Nanobody recognition of a Verticillium stress-responsive A/B barrel protein: substitutions at a modelled interface

The surface that the binder covers combines helical segments, rich in lysine and alanine, with the edge of a neighbouring β-strand. It belongs to the stress responsive A/B barrel domain-containing protein from Verticillium, and the binder is a nanobody of 120 residues. Both chains are numbered sequentially, so the nanobody numbers follow no antibody scheme.

Target sequence: MTINRITLFKIAKDEDRATLLGFYKTMQQTALKDGKPYILGVKAGVAAPNPRDQGYTVAVQSTFASTEDMAFYDNECAGHAKLKAFVKTVHEGAMMVYFENALE
Starting nanobody sequence: QVQLQESGGGLVQAGGSLRLSCAASGSTSSLDMMGWYRQAPGKEREFVAGILRDGSTFYADSVKGRFTISRDNDTVYLQMNSLKPEDTAVYYCAALPDDDDWWSPGIVYWGQGTQVTVSS

On the target, Ala81, Lys82, Lys84, Ala85, Lys88 and Thr89 form the helical centre of this surface, Glu15, Thr19 and Phe23 lie on a second helical part, and His91 to Met96 supply the strand side. In the starting nanobody, CDR3 (Leu96 to Val108) covers most of the centre and the strand. CDR2 contributes Leu52 against Ala81 and Phe58 against Phe23 and Lys82, while framework residues Glu44 to Phe47 face the second helical part.

All structures here are modelled and all outcomes come from computed interface scores, not from measured affinities; whether any design really binds is unknown. Each candidate is compared with the reference, the best design so far, which at first is the starting nanobody.

1. Binding to the target, given Ser104Gly in CDR3, is predicted to drop, and the reference stays as it is. Ser104 hydrogen-bonds to target Lys88 through its backbone. With glycine the model reaches no reliable placement, so the fate of that bond is unknown. Glycine's greater flexibility may loosen the loop here.

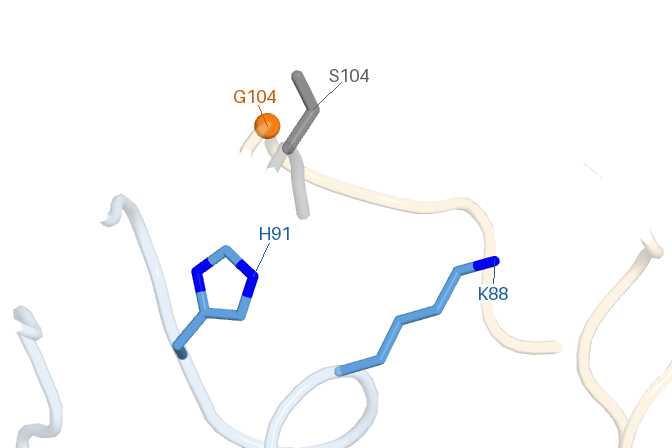
Ser104Gly (old side chain gray, new one orange), with target residues Lys88 and His91 in blue. The close-ups each come from a single predicted structure, whose polar contacts are dashed; a bond that most other predictions lack is treated as absent in the text.

2. Consider Trp103Ser, Pro105Asn and Gly106Tyr, all in CDR3. Relative to the reference, predicted affinity is lowered by a large margin, and none is kept. Trp103 packs against target Thr7, Ala94, Met95 and Met96, and Pro105 against His91 and Glu92, while Gly106 makes only slight contact with Lys88. The variant's pose is uncertain. Serine is far too small to replace the tryptophan surface, a probable contributor, though the three effects cannot be separated.

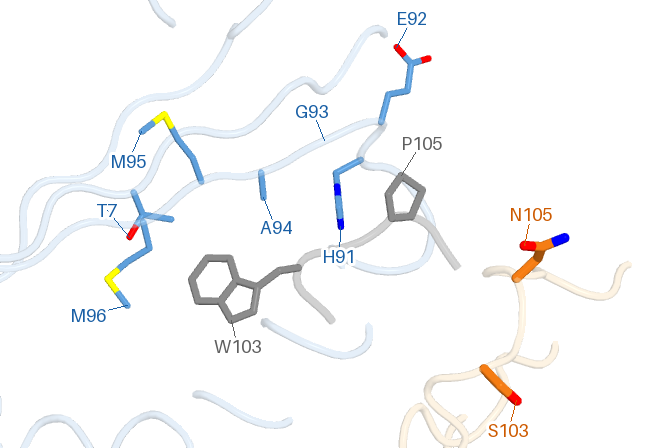
Trp103Ser and Pro105Asn laid onto the earlier design's pose, beside target residues Thr7 and His91 to Met96.

3. The Trp102Phe mutant should, by prediction, bind the target far more avidly than the reference, and it becomes the new reference. Trp102 packs on target Phe9, His80, Lys84 and Val87, and its backbone hydrogen-bonds to His91. Phe102 keeps the backbone bond and most of the packing, giving up His80 and gaining Lys88. A smaller aromatic ring probably suits this mixed greasy and lysine-lined patch better.

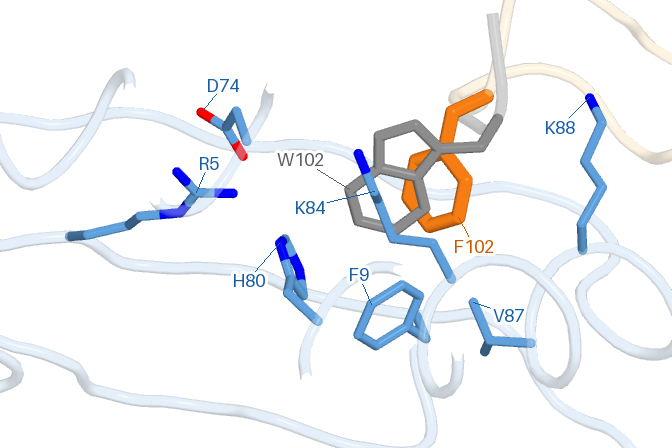
Trp102Phe, with target residues including Phe9, His80, Lys84, Val87 and Lys88.

4. The paired substitutions Asp32Lys in CDR1 and Ile107Thr in CDR3 are predicted to boost affinity for the target, and both are carried forward. Neither position has a lasting contact with the target before or after the change. The contacts therefore do not explain the gain, nor do they show which substitution matters.

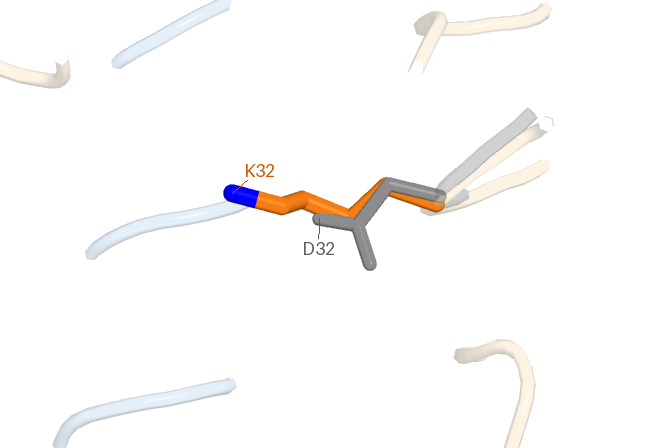
Asp32Lys in CDR1, with no target residue close enough to be drawn.

5. Binding to the target, given Phe58Gln in CDR2 and Gly106Trp in CDR3, is predicted to drop sharply; the reference is retained. Phe58 packs on target Phe23 and Lys82, and Gly106 now pairs backbone to backbone with Lys88. Neither new residue can be placed with confidence. Glutamine lacks the aromatic ring that faces Phe23, and tryptophan brings great bulk to a tight spot; either could be responsible.

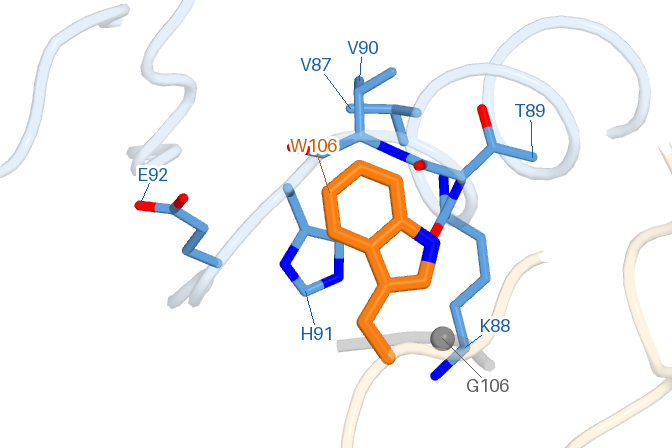
Gly106Trp laid onto the earlier design's pose, near target residues Val87 to Glu92.

6. Consider Asp101Glu in CDR3. Relative to the reference, predicted affinity is lowered, and aspartate stays. The backbone hydrogen bond from position 101 to target Lys88 is present in both models, so the listed contacts do not account for the loss. The charge is also unchanged, which leaves the longer side chain as a possible cause.

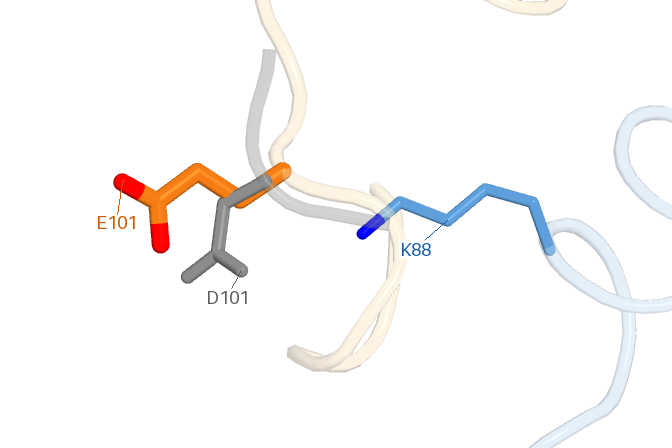
Asp101Glu, with target residue Lys88.

7. The Asp99Tyr, Phe102Ser and Val108Leu mutant should, by prediction, bind the target far less avidly than the reference, which remains in place. Asp99 forms a salt bridge with target Lys88, Phe102 packs around Phe9, Lys84, Val87 and Lys88, and Val108 touches Thr89. The new side chains have no dependable pose. Tyrosine cannot supply the negative charge that pairs with Lys88, which may be part of the cost, but the trio is not resolved.

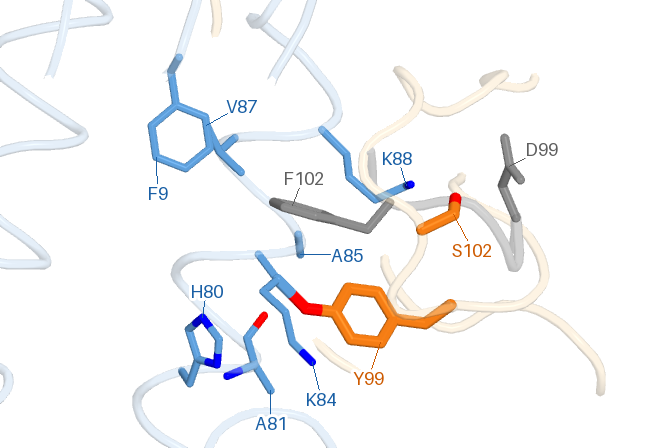
Asp99Tyr and Phe102Ser, with target residues including Phe9, Lys84, Val87 and Lys88.

8. The combination of Asp99Phe and Pro105Glu is predicted to compromise affinity for the target severely, and neither is adopted. Asp99 again provides the salt bridge to target Lys88, and Pro105 packs on Glu92. The modelled variant is too uncertain to yield new contacts. Glutamate at 105 would put a negative charge near the like-charged Glu92, a plausible penalty, although the loss of Asp99 may weigh as much.

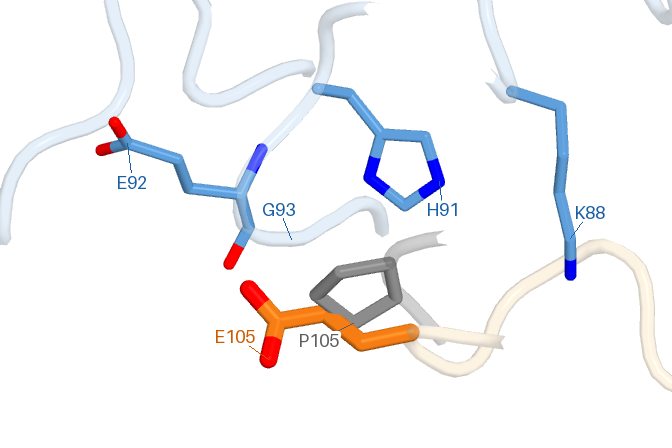
Pro105Glu, with target residues Lys88, His91, Glu92 and Gly93.

9. Binding to the target, given Ser56Gly in CDR2 and Asp101Glu in CDR3, is predicted to drop, so the reference is unchanged. Residue 56 makes only marginal contact with target Lys82 with either side chain, and the backbone bond from 101 to Lys88 persists. The contacts again offer no explanation. Asp101Glu alone is also predicted to be harmful, so it may account for the result, but any share due to Ser56Gly is unknown.

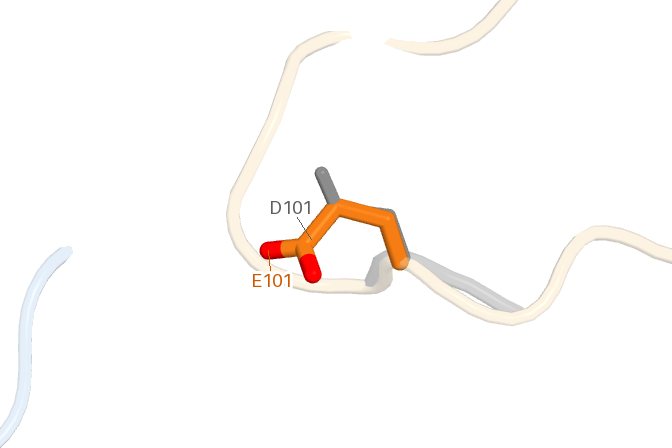
Asp101Glu in the candidate that also carries Ser56Gly, with no target residue close enough to be drawn.

10. Consider Lys32Ala, Phe102Gly and Thr107Lys. Relative to the reference, predicted affinity is lowered by a large margin, and all three are set aside. Positions 32 and 107 have no steady partner on the target, whereas Phe102 packs on Phe9, Lys84, Val87 and Lys88. No trustworthy pose emerges for the variant. Glycine removes that packing side chain entirely, the likeliest single cause, though not an isolated one.

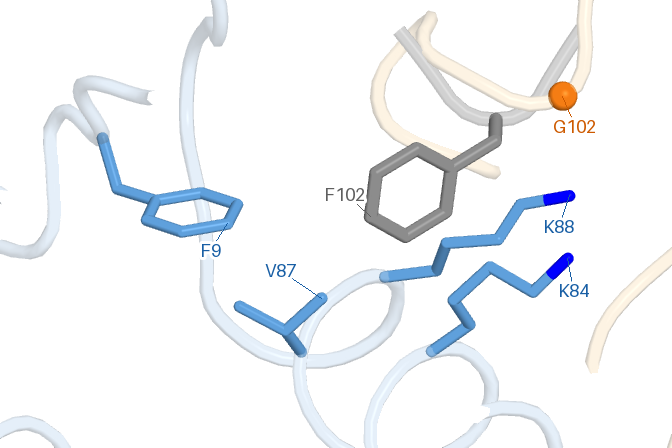
Phe102Gly, with target residues Phe9, Lys84, Val87 and Lys88.

11. The Gly106Glu mutant should, by prediction, bind the target far less avidly than the reference, and glycine is kept. Gly106 pairs backbone to backbone with target Lys88. Glu106 instead packs on Lys88 with its side chain, while the backbone bond from Ser104 to His91 disappears and Phe102 gains one to Lys88. An opposite charge beside the lysine apparently does not repay the disturbed backbone pairing.

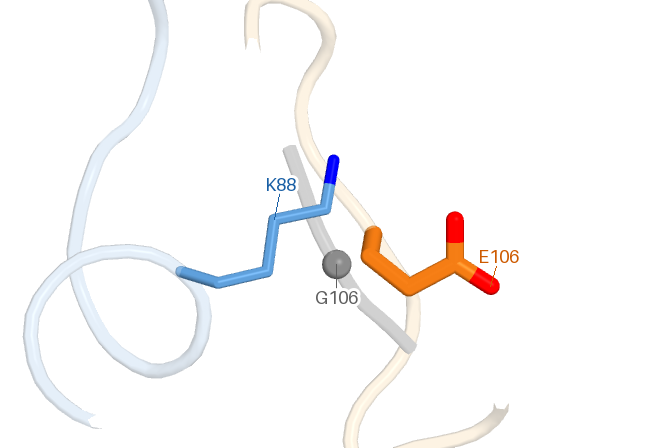
Gly106Glu, with target residue Lys88.

12. The substitutions Phe102Trp and Ser104Asp are predicted to compromise affinity for the target severely, and the reference holds. Trp102 regains target His80 but loses Lys88, keeping Phe9, Lys84, Val87 and the backbone bond to His91. Asp104 retains its backbone bond to Lys88 but not the one to His91. Pro105 gains His91, and Leu96 loses Thr89. The larger ring again appears less suitable than phenylalanine, but Ser104Asp may share the blame.

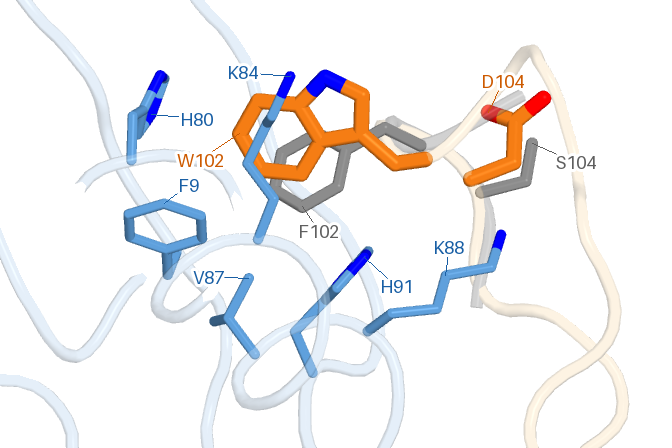
Phe102Trp and Ser104Asp, with target residues including Phe9, His80, Lys84, Lys88 and His91.

13. Binding to the target, given Phe102Ile, is predicted to drop sharply, and phenylalanine remains. Ile102 packs only on target Lys84, where Phe102 also reaches Phe9, Val87 and Lys88; the backbone bond to His91 survives. Pro105 gains His91, while Glu44 loses a side-chain hydrogen bond to the backbone of Glu15. Greasiness alone seems insufficient here: the smaller, non-aromatic side chain covers less of the patch.

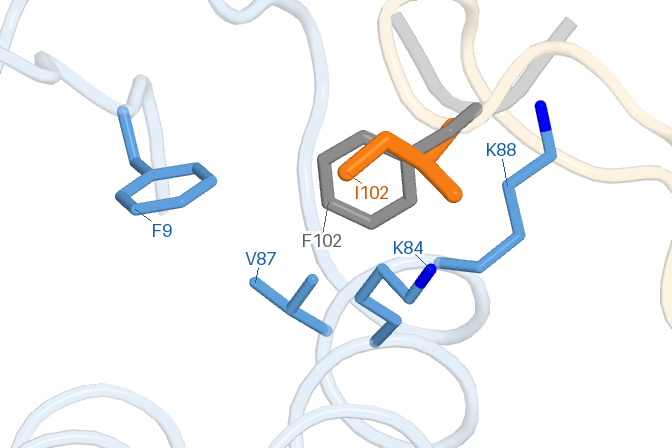
Phe102Ile, with target residues Phe9, Lys84, Val87 and Lys88.

14. Consider Phe58Val, Asp101Ser and Phe102Tyr. Relative to the reference, predicted affinity is lowered by a large margin, and none is carried forward. The reference uses Phe58 against target Phe23 and Lys82, the Asp101 backbone against Lys88, and Phe102 across the Phe9 patch. The variant's contacts cannot be read reliably. Valine offers less surface than phenylalanine at 58, a possible cause among three.

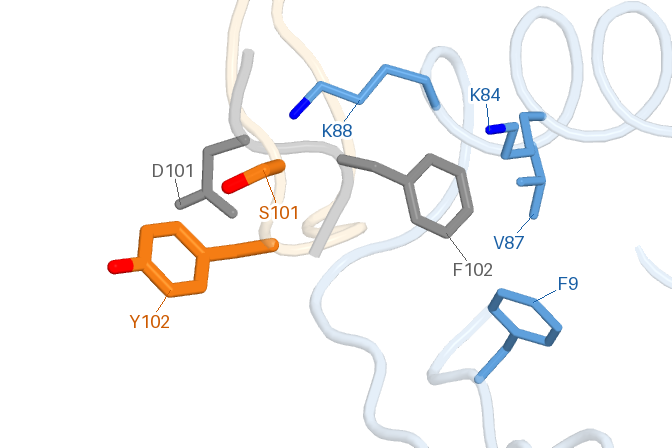
Asp101Ser and Phe102Tyr laid onto the earlier design's pose, with target residues Phe9, Lys84, Val87 and Lys88.

15. The Thr57Ile and Pro105Tyr mutant should, by prediction, bind the target far less avidly than the reference, which is retained. Thr57 hydrogen-bonds to target Lys82 through its backbone, and Pro105 packs on Glu92. Neither replacement settles into a credible position. Tyrosine is much bulkier than proline and may crowd the strand edge, but the pair leaves the cause open.

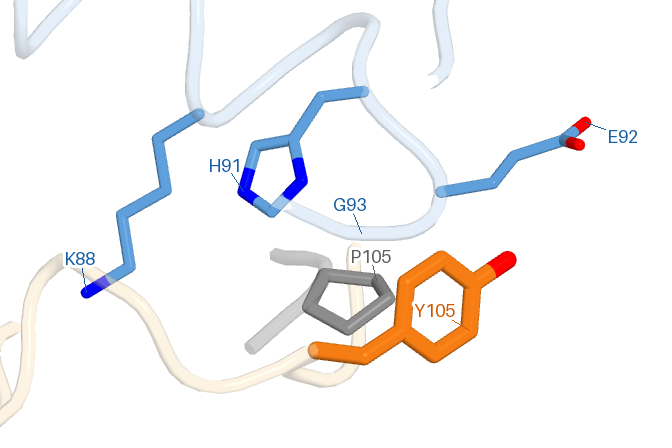
Pro105Tyr, with target residues Lys88, His91, Glu92 and Gly93.

16. Together, Leu52Thr and Ser104Val are predicted to compromise affinity for the target severely, and both are dropped. Leu52 packs on target Ala81 and Lys82, and the Ser104 backbone bonds to Lys88 and His91. The new contacts remain undetermined. Threonine is smaller and more polar than leucine, so weaker packing on Ala81 is one possible reason.

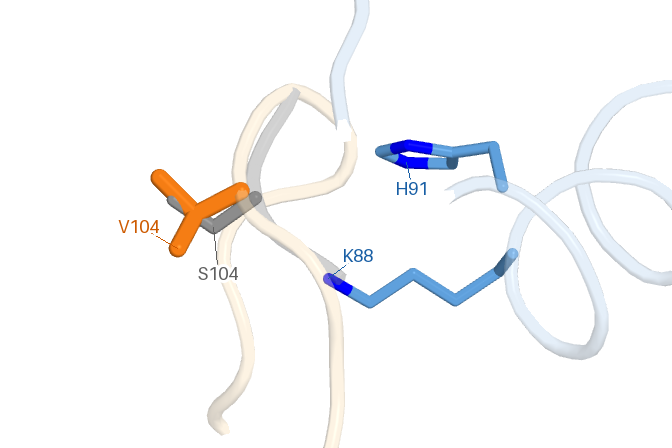
Ser104Val, with target residues Lys88 and His91.

17. Binding to the target, given Pro105Ser and Gly106Asp, is predicted to drop sharply, and the reference stands. Pro105 packs on target Glu92, and Gly106 supplies the backbone pairing with Lys88. The model gives no firm position for either new residue. As with Gly106Glu, an acidic side chain at 106 may disturb that pairing, though Pro105Ser could contribute.

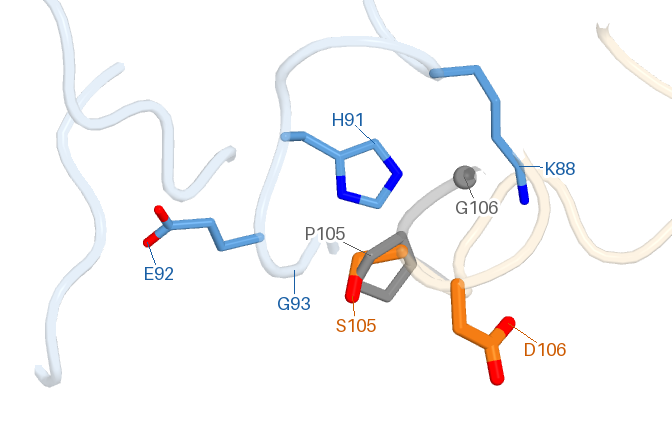
Pro105Ser and Gly106Asp, with target residues Lys88, His91, Glu92 and Gly93.

18. Consider Pro97Glu, Phe102Glu and Ser104Gly. Relative to the reference, predicted affinity is raised, and all three are carried forward. Position 97 has no steady target contact before or after. Glu102 gives up the packing of Phe102 and its backbone bond to His91, and lies near the like-charged Asp74. Gly104 keeps both backbone bonds, to Lys88 and His91. Pro105 gains His91, Trp103 loses Met95, and Arg45 is no longer close to the like-charged Lys13. These mixed changes do not clearly explain the gain, and no single substitution can be credited.

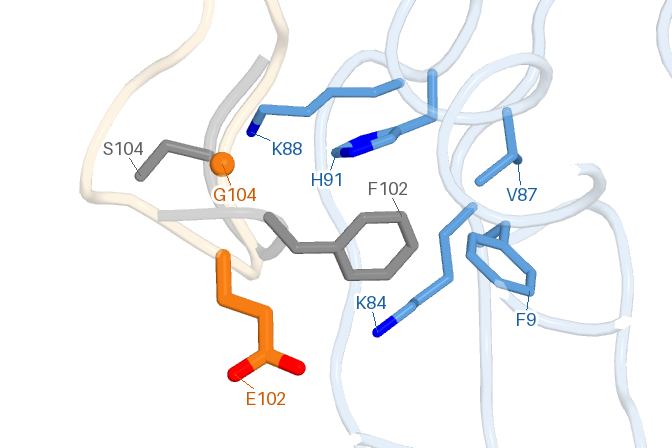
Phe102Glu and Ser104Gly, with target residues Phe9, Lys84, Val87, Lys88 and His91.

The last candidate is the best design overall, predicted to bind far better than the starting nanobody. It differs from it by Asp32Lys, Pro97Glu, Trp102Glu, Ser104Gly and Ile107Thr.

Final nanobody sequence: QVQLQESGGGLVQAGGSLRLSCAASGSTSSLKMMGWYRQAPGKEREFVAGILRDGSTFYADSVKGRFTISRDNDTVYLQMNSLKPEDTAVYYCAALEDDDDEWGPGTVYWGQGTQVTVSS

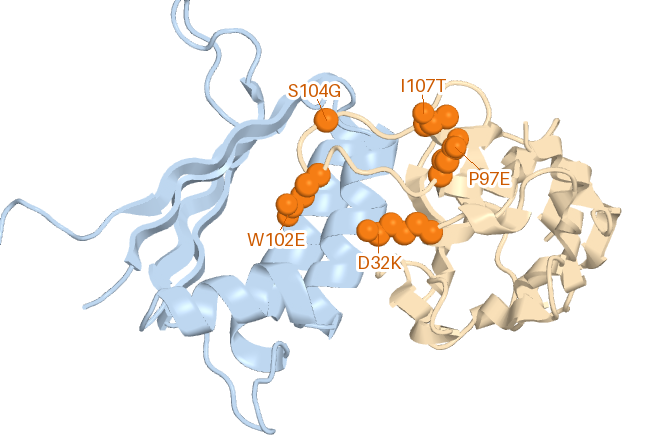
The whole final complex, target pale blue and binder pale orange, with the side chains that differ from the start as orange spheres.

What this target wants from a binder, as far as the predictions show, is a CDR3 organised around target Lys88. They favor an acidic residue at 99 for the salt bridge, aspartate rather than glutamate at 101, and glycine at 106, where every larger residue tried accompanies a large loss and Gly106Glu shows it alone. Trp103 should stay large and aromatic against Thr7, Ala94 and Met96, and Pro105 compact against His91 and Glu92, although the evidence at 99, 103 and 105 comes only from combined changes.

In CDR2, the predictions favor greasy side chains: Leu52 on Ala81 and Lys82, and Phe58 on Phe23 and Lys82. These too are tested only in company. In the framework, Tyr37, Glu44 and Phe47 make apparently useful contacts but are never varied.

Two positions depend on context. At 102, phenylalanine is favored over tryptophan and isoleucine when the rest of the loop is unchanged, yet glutamate is accepted alongside Pro97Glu and Ser104Gly. At 104, glycine is unfavorable alone in the starting loop but tolerated in that later combination. What to avoid, then, is bulk at 106, loss of the acid at 99, small or polar replacements for the packing residues at 52, 58 and 103, and the assumption that a substitution judged in one loop will behave alike in another.